# Edits to a nanobody directed at RuvC

The binder, a nanobody, covers a patch of the bacterial crossover junction endodeoxyribonuclease RuvC where a helix lies against a β-sheet. The seam between them is hydrophobic and bordered by polar and charged side chains.

Target sequence: MRILGIDPGIAIVGFGFIDKNGSKLTPVQYGCIQTEAHTPEEERLLHVYEGMLQLIDRYKPEAVALEKLFFNRNVTTAMSVGQARGVLVLAAVQRGLPVAEYTPMQVKQAIVGYGKAEKKQVQEMVRMYLKLSAVPKPDDVADALAVAICHAHSYTLNSKINEVLRK

Starting binder: EVQLVESGGGVVQPGGSLRLSCAASGFTINDYWMSWVRQAPGKGPEWVSSINSRLNILLYADSVKGRFTISRDNSKNTLYLQMNSLRPEDTALYYCARDIPTGGAVEYDVSSQGTLVTVSS

Co-folded model of the target and the binder:
């Protein structure tokens, strides 16, 4: 199963593709979609949308996972990230992909086993789970991979619940 | 008729820089994902970097992140690889390629002959 994890943003969108085979997780590709600062914001959103479609079409994931928006900074920043998140979700739905969302606490719990874990701990565990030689940079990439891993762990549980409920 | 011709290889000391160029003819590079690949003596091909069609999705192998930069100039139909902080292990034949995605895998249908980069003191 190929999972696409996304860390939304307008200037930088982190992405990470992983393959789940049973309990084994394998990195496929990870990186960023970048947009230029003096481009009109509506064009930046278009570039985010088109970049997401190009990634989906190239790597053919079976599911998309995103982190839920978390308020702790500037209102302007939160609004622009929310817009970018909206176009990323639209791209996934346009390609018929299921979308899962996770809070920062859910991601930390799934990766480290503690919902208030430090960001550095999460990033180091991402490196270890995927057997990478270094923590991915920029942080947006590591965060996207963390969401993908979180979904991989949650997928097995969700599949078992769905099997029970089909009766 | 579809061709990729690279240039810019040479000998450089560790810590030095080189810029590789890859000129395309017979097609427009802006319509394709494009890649740089290298092959060290006695080893198999190693993917180095890719750039997507029309947008700035820039991908790098972990071994070159932070040191190499892929770019293109659409008006010259040319792909570039800026290589900084070069190390002896970067010594290889470097070539550019046009990517074709197939079933979630990436294949190359056109490649250049390659230019030798030697990093030695």

Numbering is sequential along each chain, not by an antibody scheme, and residues belong to the binder unless assigned to the target. All structures and changes in binding described here are computed, not measured. Each mutant is made from and compared with the incumbent, the best design so far.

Mutant 1. N52S+A105K is predicted to associate with the target more readily than the starting design. Serine gives up the hydrogen bond from N52 to target Q54, while K105 brushes target R58, where alanine had no lasting contact. These contacts do not explain the gain. Both edits are carried forward.

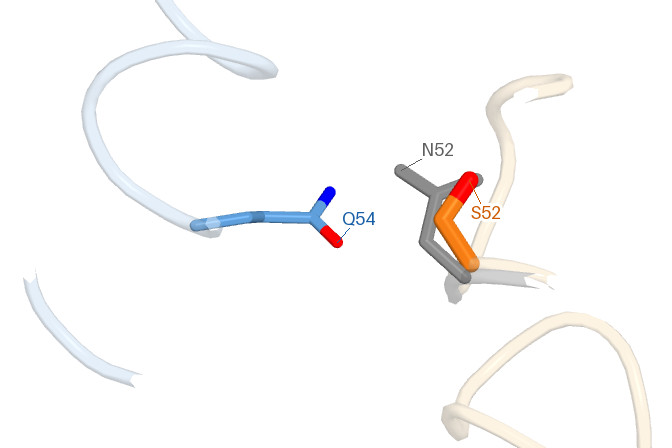
N52S beside target Q54, with the old side chain gray, the new one orange and target residues blue. Each close-up shows one of several predicted models, with close polar atoms joined by dashes; some don't hold up in repeat predictions, and the text doesn't count them.

Mutant 2. If the binder undergoes L55H, its complex is expected to form less readily. Leucine rests against target H47 and E50 on the helix, whereas the more polar histidine finds no stable partner. K65 also loses its hydrogen bond to target Y30. New hydrogen bonds from N56 to the backbone of target Q34 and H47 apparently fail to compensate, and the incumbent stays.

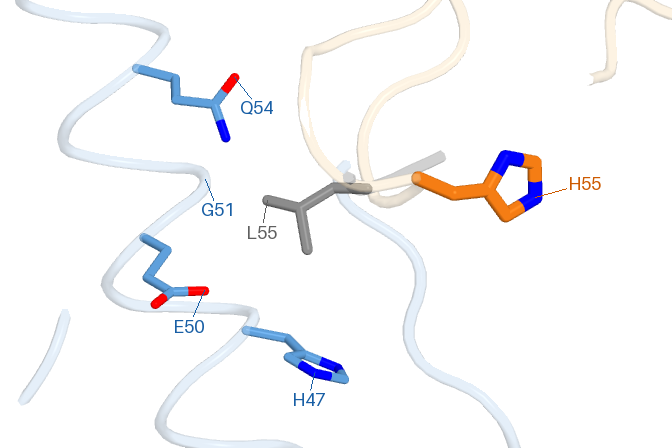
L55H with target H47, E50, G51 and Q54.

Mutant 3. The predicted affinity of L59Q+P101Q is far lower than the incumbent's. Q59 keeps leucine's contacts with target F15 and Q29 and hydrogen-bonds to target Y59. Q101 stays against target R58 and bonds to the backbone of target D57. Backbone bonds also form with target C32 and Q34, although K65 and V106 lose their contacts. Burying polar amides may cost more than the added bonds repay. Neither edit is kept.

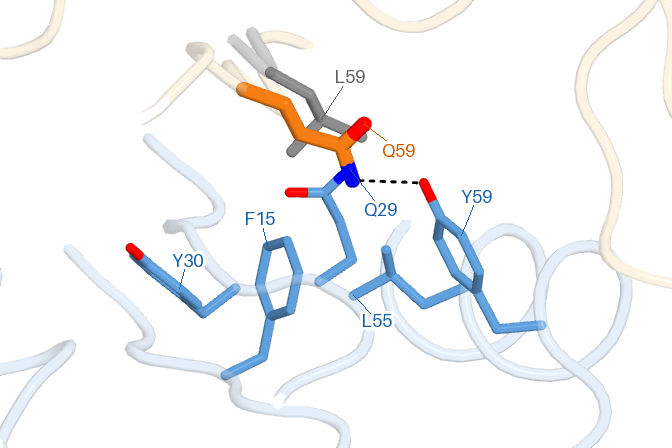
L59Q among target F15, Q29, Y30 and Y59.

Mutant 4. With W33H+I57M+D99Q, modelled binding suffers greatly, and the mutant is dropped. It cannot be placed reliably on the target, so only the old contacts are known. W33 lies against target Q54 and R58, I57 fills the seam at target F15, I33, G51 and L55, and D99 forms a salt bridge with target R58. Disturbing any of these could be responsible.

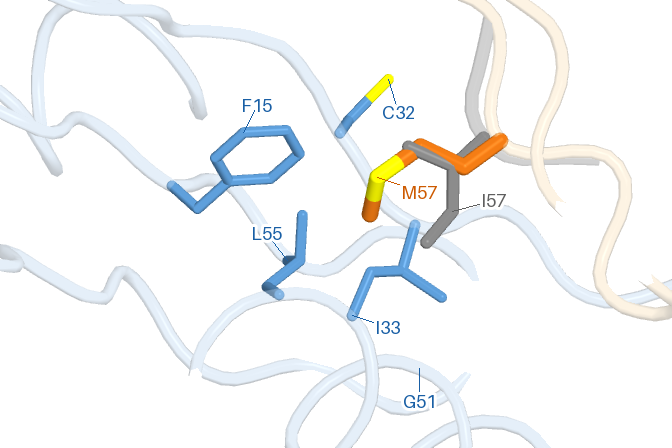
I57M laid onto the incumbent's pose, with target F15, I33, G51 and L55.

Mutant 5. Computed affinity after R54I+V106A stands far below that of the incumbent, which remains. Isoleucine loses arginine's glancing contact with target Q54, and alanine hardly reaches target R58, against which valine was seated. G104 gains a backbone bond to target R58. Lost packing or lost charge may matter, but the contact changes are modest for so large a fall.

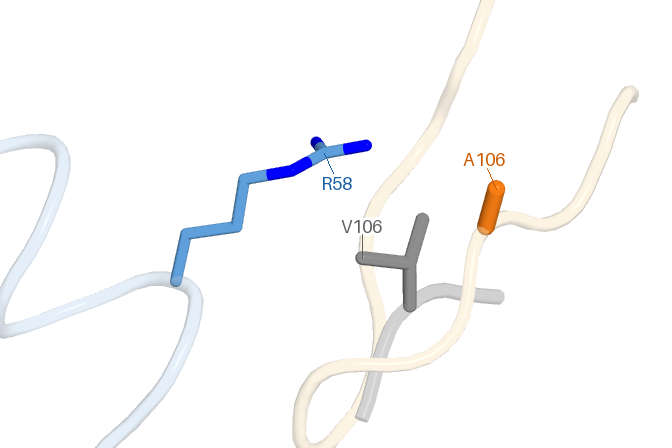
V106A beside target R58.

Mutant 6. P101T is predicted to associate more readily than the incumbent, and replaces it. Threonine lies against target R58 as proline did, but the surrounding loop changes its contacts. T102 hydrogen-bonds to the backbone of target D57 and G104 to that of target R58, while V106 disengages. Removing proline's ring plausibly frees the loop to meet the end of the helix.

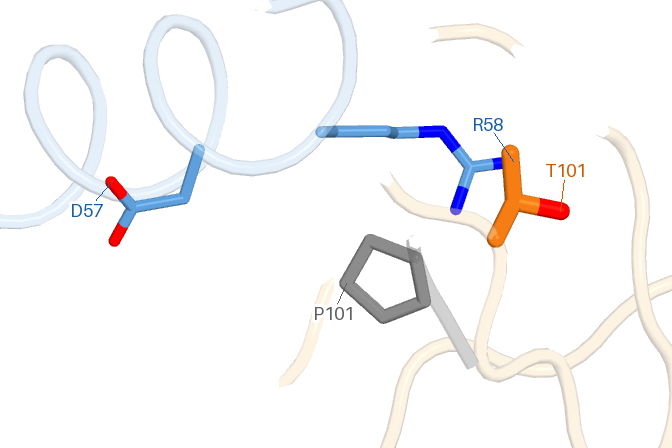
P101T with target D57 and R58.

Mutant 7. Given D99Q+T101I, the complex is expected to form far less readily. Neutral glutamine cannot keep the salt bridge to target R58, and isoleucine loses threonine's contact with that residue. The hydrogen bonds from T102 and G104 disappear too. This loosening around one arginine probably accounts for the result, and both edits are discarded.

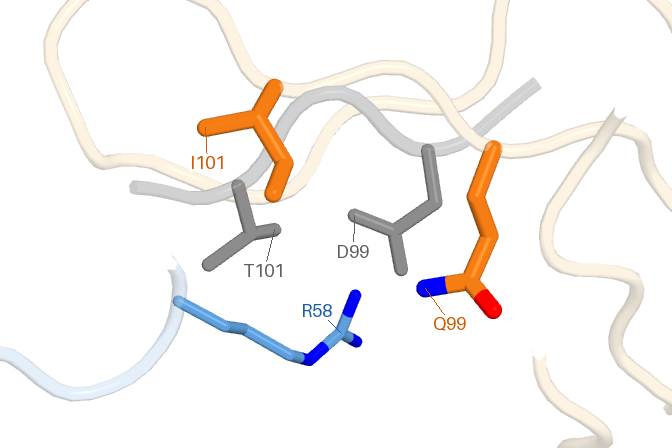
D99Q+T101I around target R58.

Mutant 8. S52N+E107D has lower predicted affinity than the incumbent and is not retained. The restored asparagine again hydrogen-bonds to target Q54, while neither acid at position 107 holds a contact. Together with mutant 1, this suggests that serine suits position 52 better despite lacking that bond, though neither comparison isolates it.

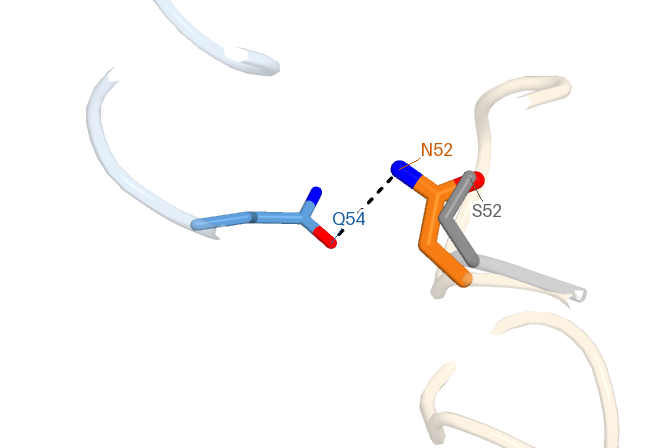
S52N beside target Q54.

Mutant 9. With I29F+T102R+V106D, computed binding suffers. R102 loses threonine's bond to the backbone of target D57 and brings a positive charge near target K60, a likely source of repulsion. Positions 29 and 106 stay out of contact. Elsewhere, S53 and L55 lose contacts with the helix, while R54 pairs with target E50 and N56 engages target I33 and Q34. The incumbent is unchanged.

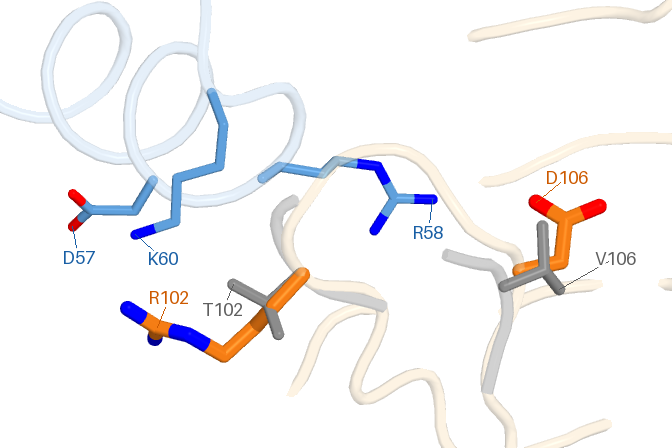
T102R+V106D with target D57, R58 and K60.

Mutant 10. Predicted affinity after W33Y+N56I+G104W stands below the incumbent's. Tyrosine preserves tryptophan's contacts, and I56 settles against target Q34 and E36, with a backbone bond to the former. W104 reaches target R2 and D19, but the loop's bonds to the backbone of target D57 and R58 are lost. The loop may need glycine's flexibility more than added bulk. None of the edits is kept.

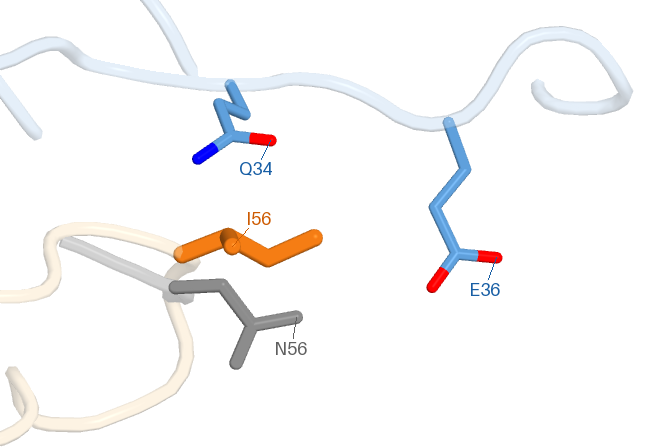
N56I with target Q34 and E36.

Mutant 11. R54K+T101Q is modelled as associating far less readily and is set aside. Lysine keeps arginine's charge but not its light contacts with target E50 and Q54, and glutamine only grazes target R58, where threonine sat closely. As in mutant 3, glutamine may fit position 101 poorly, although R54K could contribute.

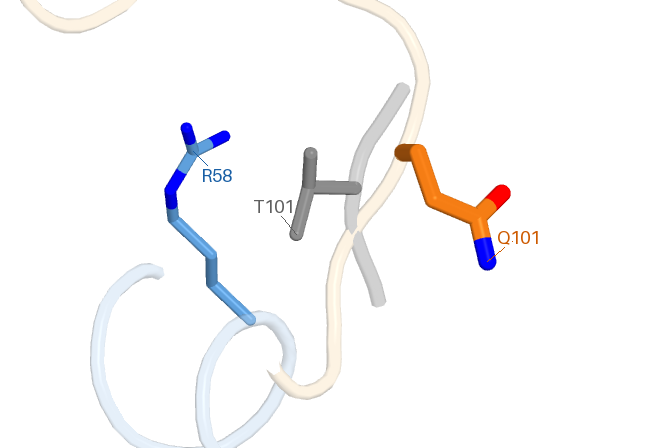
T101Q beside target R58.

Mutant 12. If the binder undergoes I100K, its complex is expected to form about as readily as before. Neither side chain engages the target steadily, which may be why the added charge is tolerated. The incumbent keeps I100.

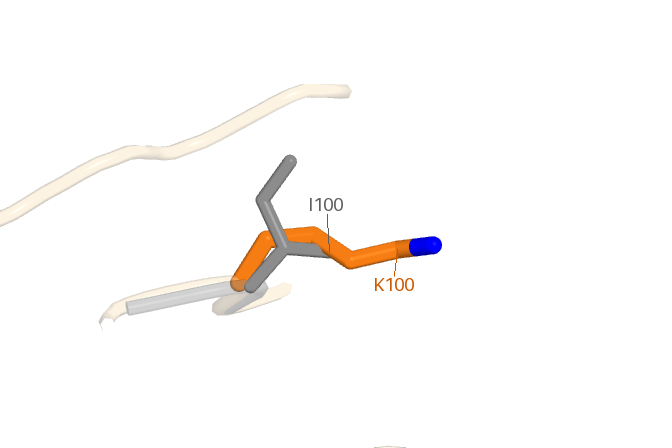
I100K, with no target residue near enough to draw.

Mutant 13. The predicted affinity of N30S is about the same as the incumbent's. One small polar residue replaces another at a position with no persistent target contact, and N30 is retained.

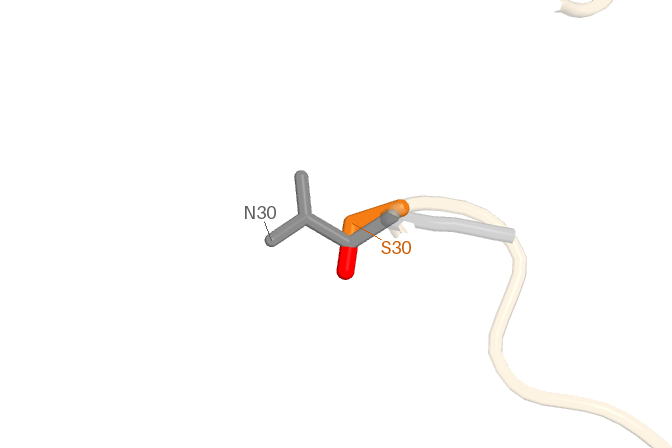
N30S, with no target residue within drawing range.

Mutant 14. With W33K+L59G, modelled binding suffers severely, and no dependable placement emerges. Lysine puts a positive charge where tryptophan's ring lay against target R58, and glycine removes the side chain that met target F15 and Q29. Either could undermine the interface, and neither is adopted.

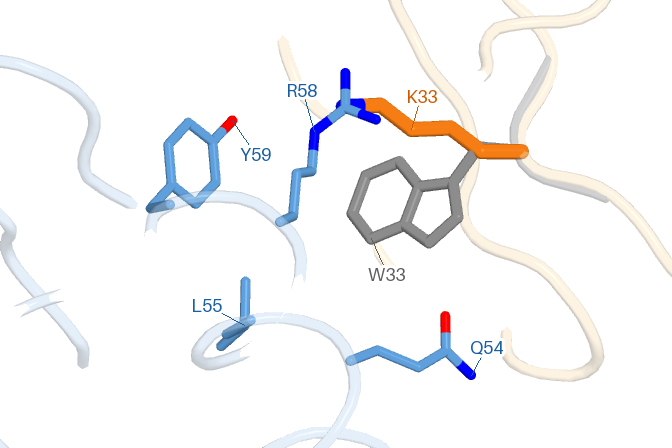
W33K laid onto the incumbent's pose, with target Q54, L55, R58 and Y59.

Mutant 15. Computed affinity after W33H+S50D+R54K stands far below that of the incumbent, which stays. D50 adds a salt bridge to target R58, H33 hydrogen-bonds to that arginine instead of target Q54, and L59 gains contact with target Y59. K54 again loses touch with the helix. The extra salt bridge seemingly cannot offset the smaller ring or the lost arginine, or itself carries a cost for burying charge.

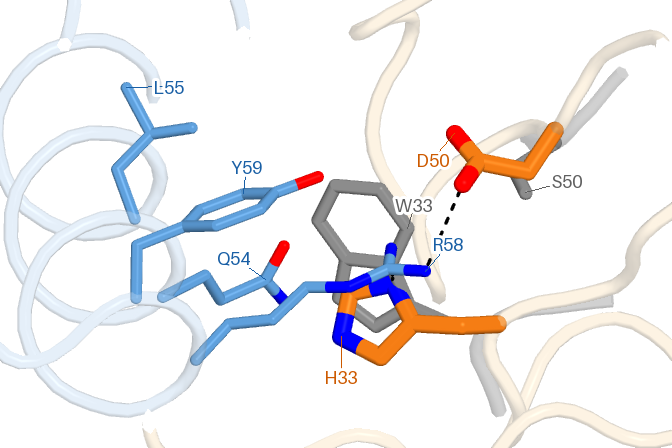
W33H+S50D with target Q54, L55, R58 and Y59.

Mutant 16. L55G+L58M+V106D is predicted to associate more readily and becomes the incumbent. Glycine gives up leucine's contacts with target H47 and E50, and R54 takes over, resting on and hydrogen-bonding to the histidine and forming a salt bridge with the glutamate. S53 loses a backbone bond to target Q54, M58 skims target C32 and Q34, and D106 has no lasting contact. Glycine may give R54 room that histidine in mutant 2 does not, though the edits are not tested separately.

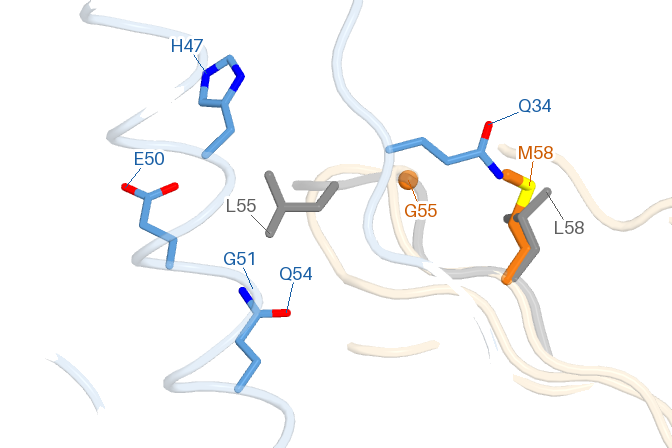
L55G+L58M with target Q34, H47, E50 and Q54.

The best design overall carries N52S+L55G+L58M+P101T+A105K+V106D. It is predicted to bind far better than the start, and its interface is modelled with confidence.

Final binder: EVQLVESGGGVVQPGGSLRLSCAASGFTINDYWMSWVRQAPGKGPEWVSSISSRGNIMLYADSVKGRFTISRDNSKNTLYLQMNSLRPEDTALYYCARDITTGGKDEYDVSSQGTLVTVSS

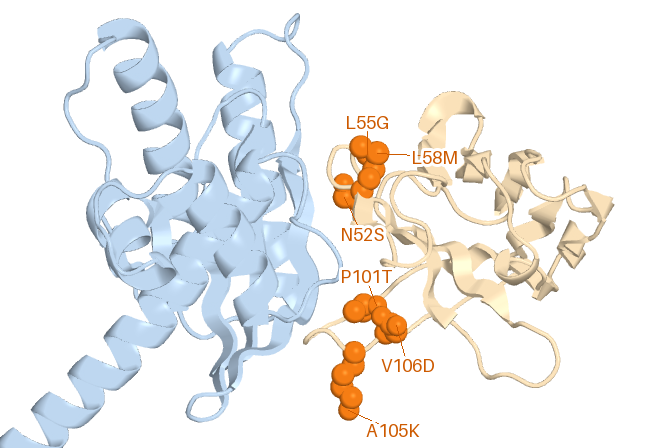
The final complex, with the target pale blue, the binder pale orange and side chains that differ from the start as orange spheres.

The predictions favor a binder that surrounds target R58, with a large aromatic ring at 33, an acid at 99 and threonine at 101, followed by glycines at 103 and 104 that bond to the target backbone. They favor keeping aliphatic I57 and L59 over the seam around target F15. At target H47 and E50, the preferred arrangement is arginine at 54 beside glycine at 55, with serine probably better than asparagine at 52. Hydrogen bonds complete the site: W33 and S53 to target Q54, N56 to target Q34, and D62 and K65 to target Y30.

The predictions disfavor histidine at 55. Less certainly, because these edits come in combinations, they also disfavor replacing W33, R54 or D99, placing glutamine or isoleucine at 101, adding bulk at 104, and bringing positive charge near target K60. Added hydrogen bonds or salt bridges do not by themselves ensure better predicted binding.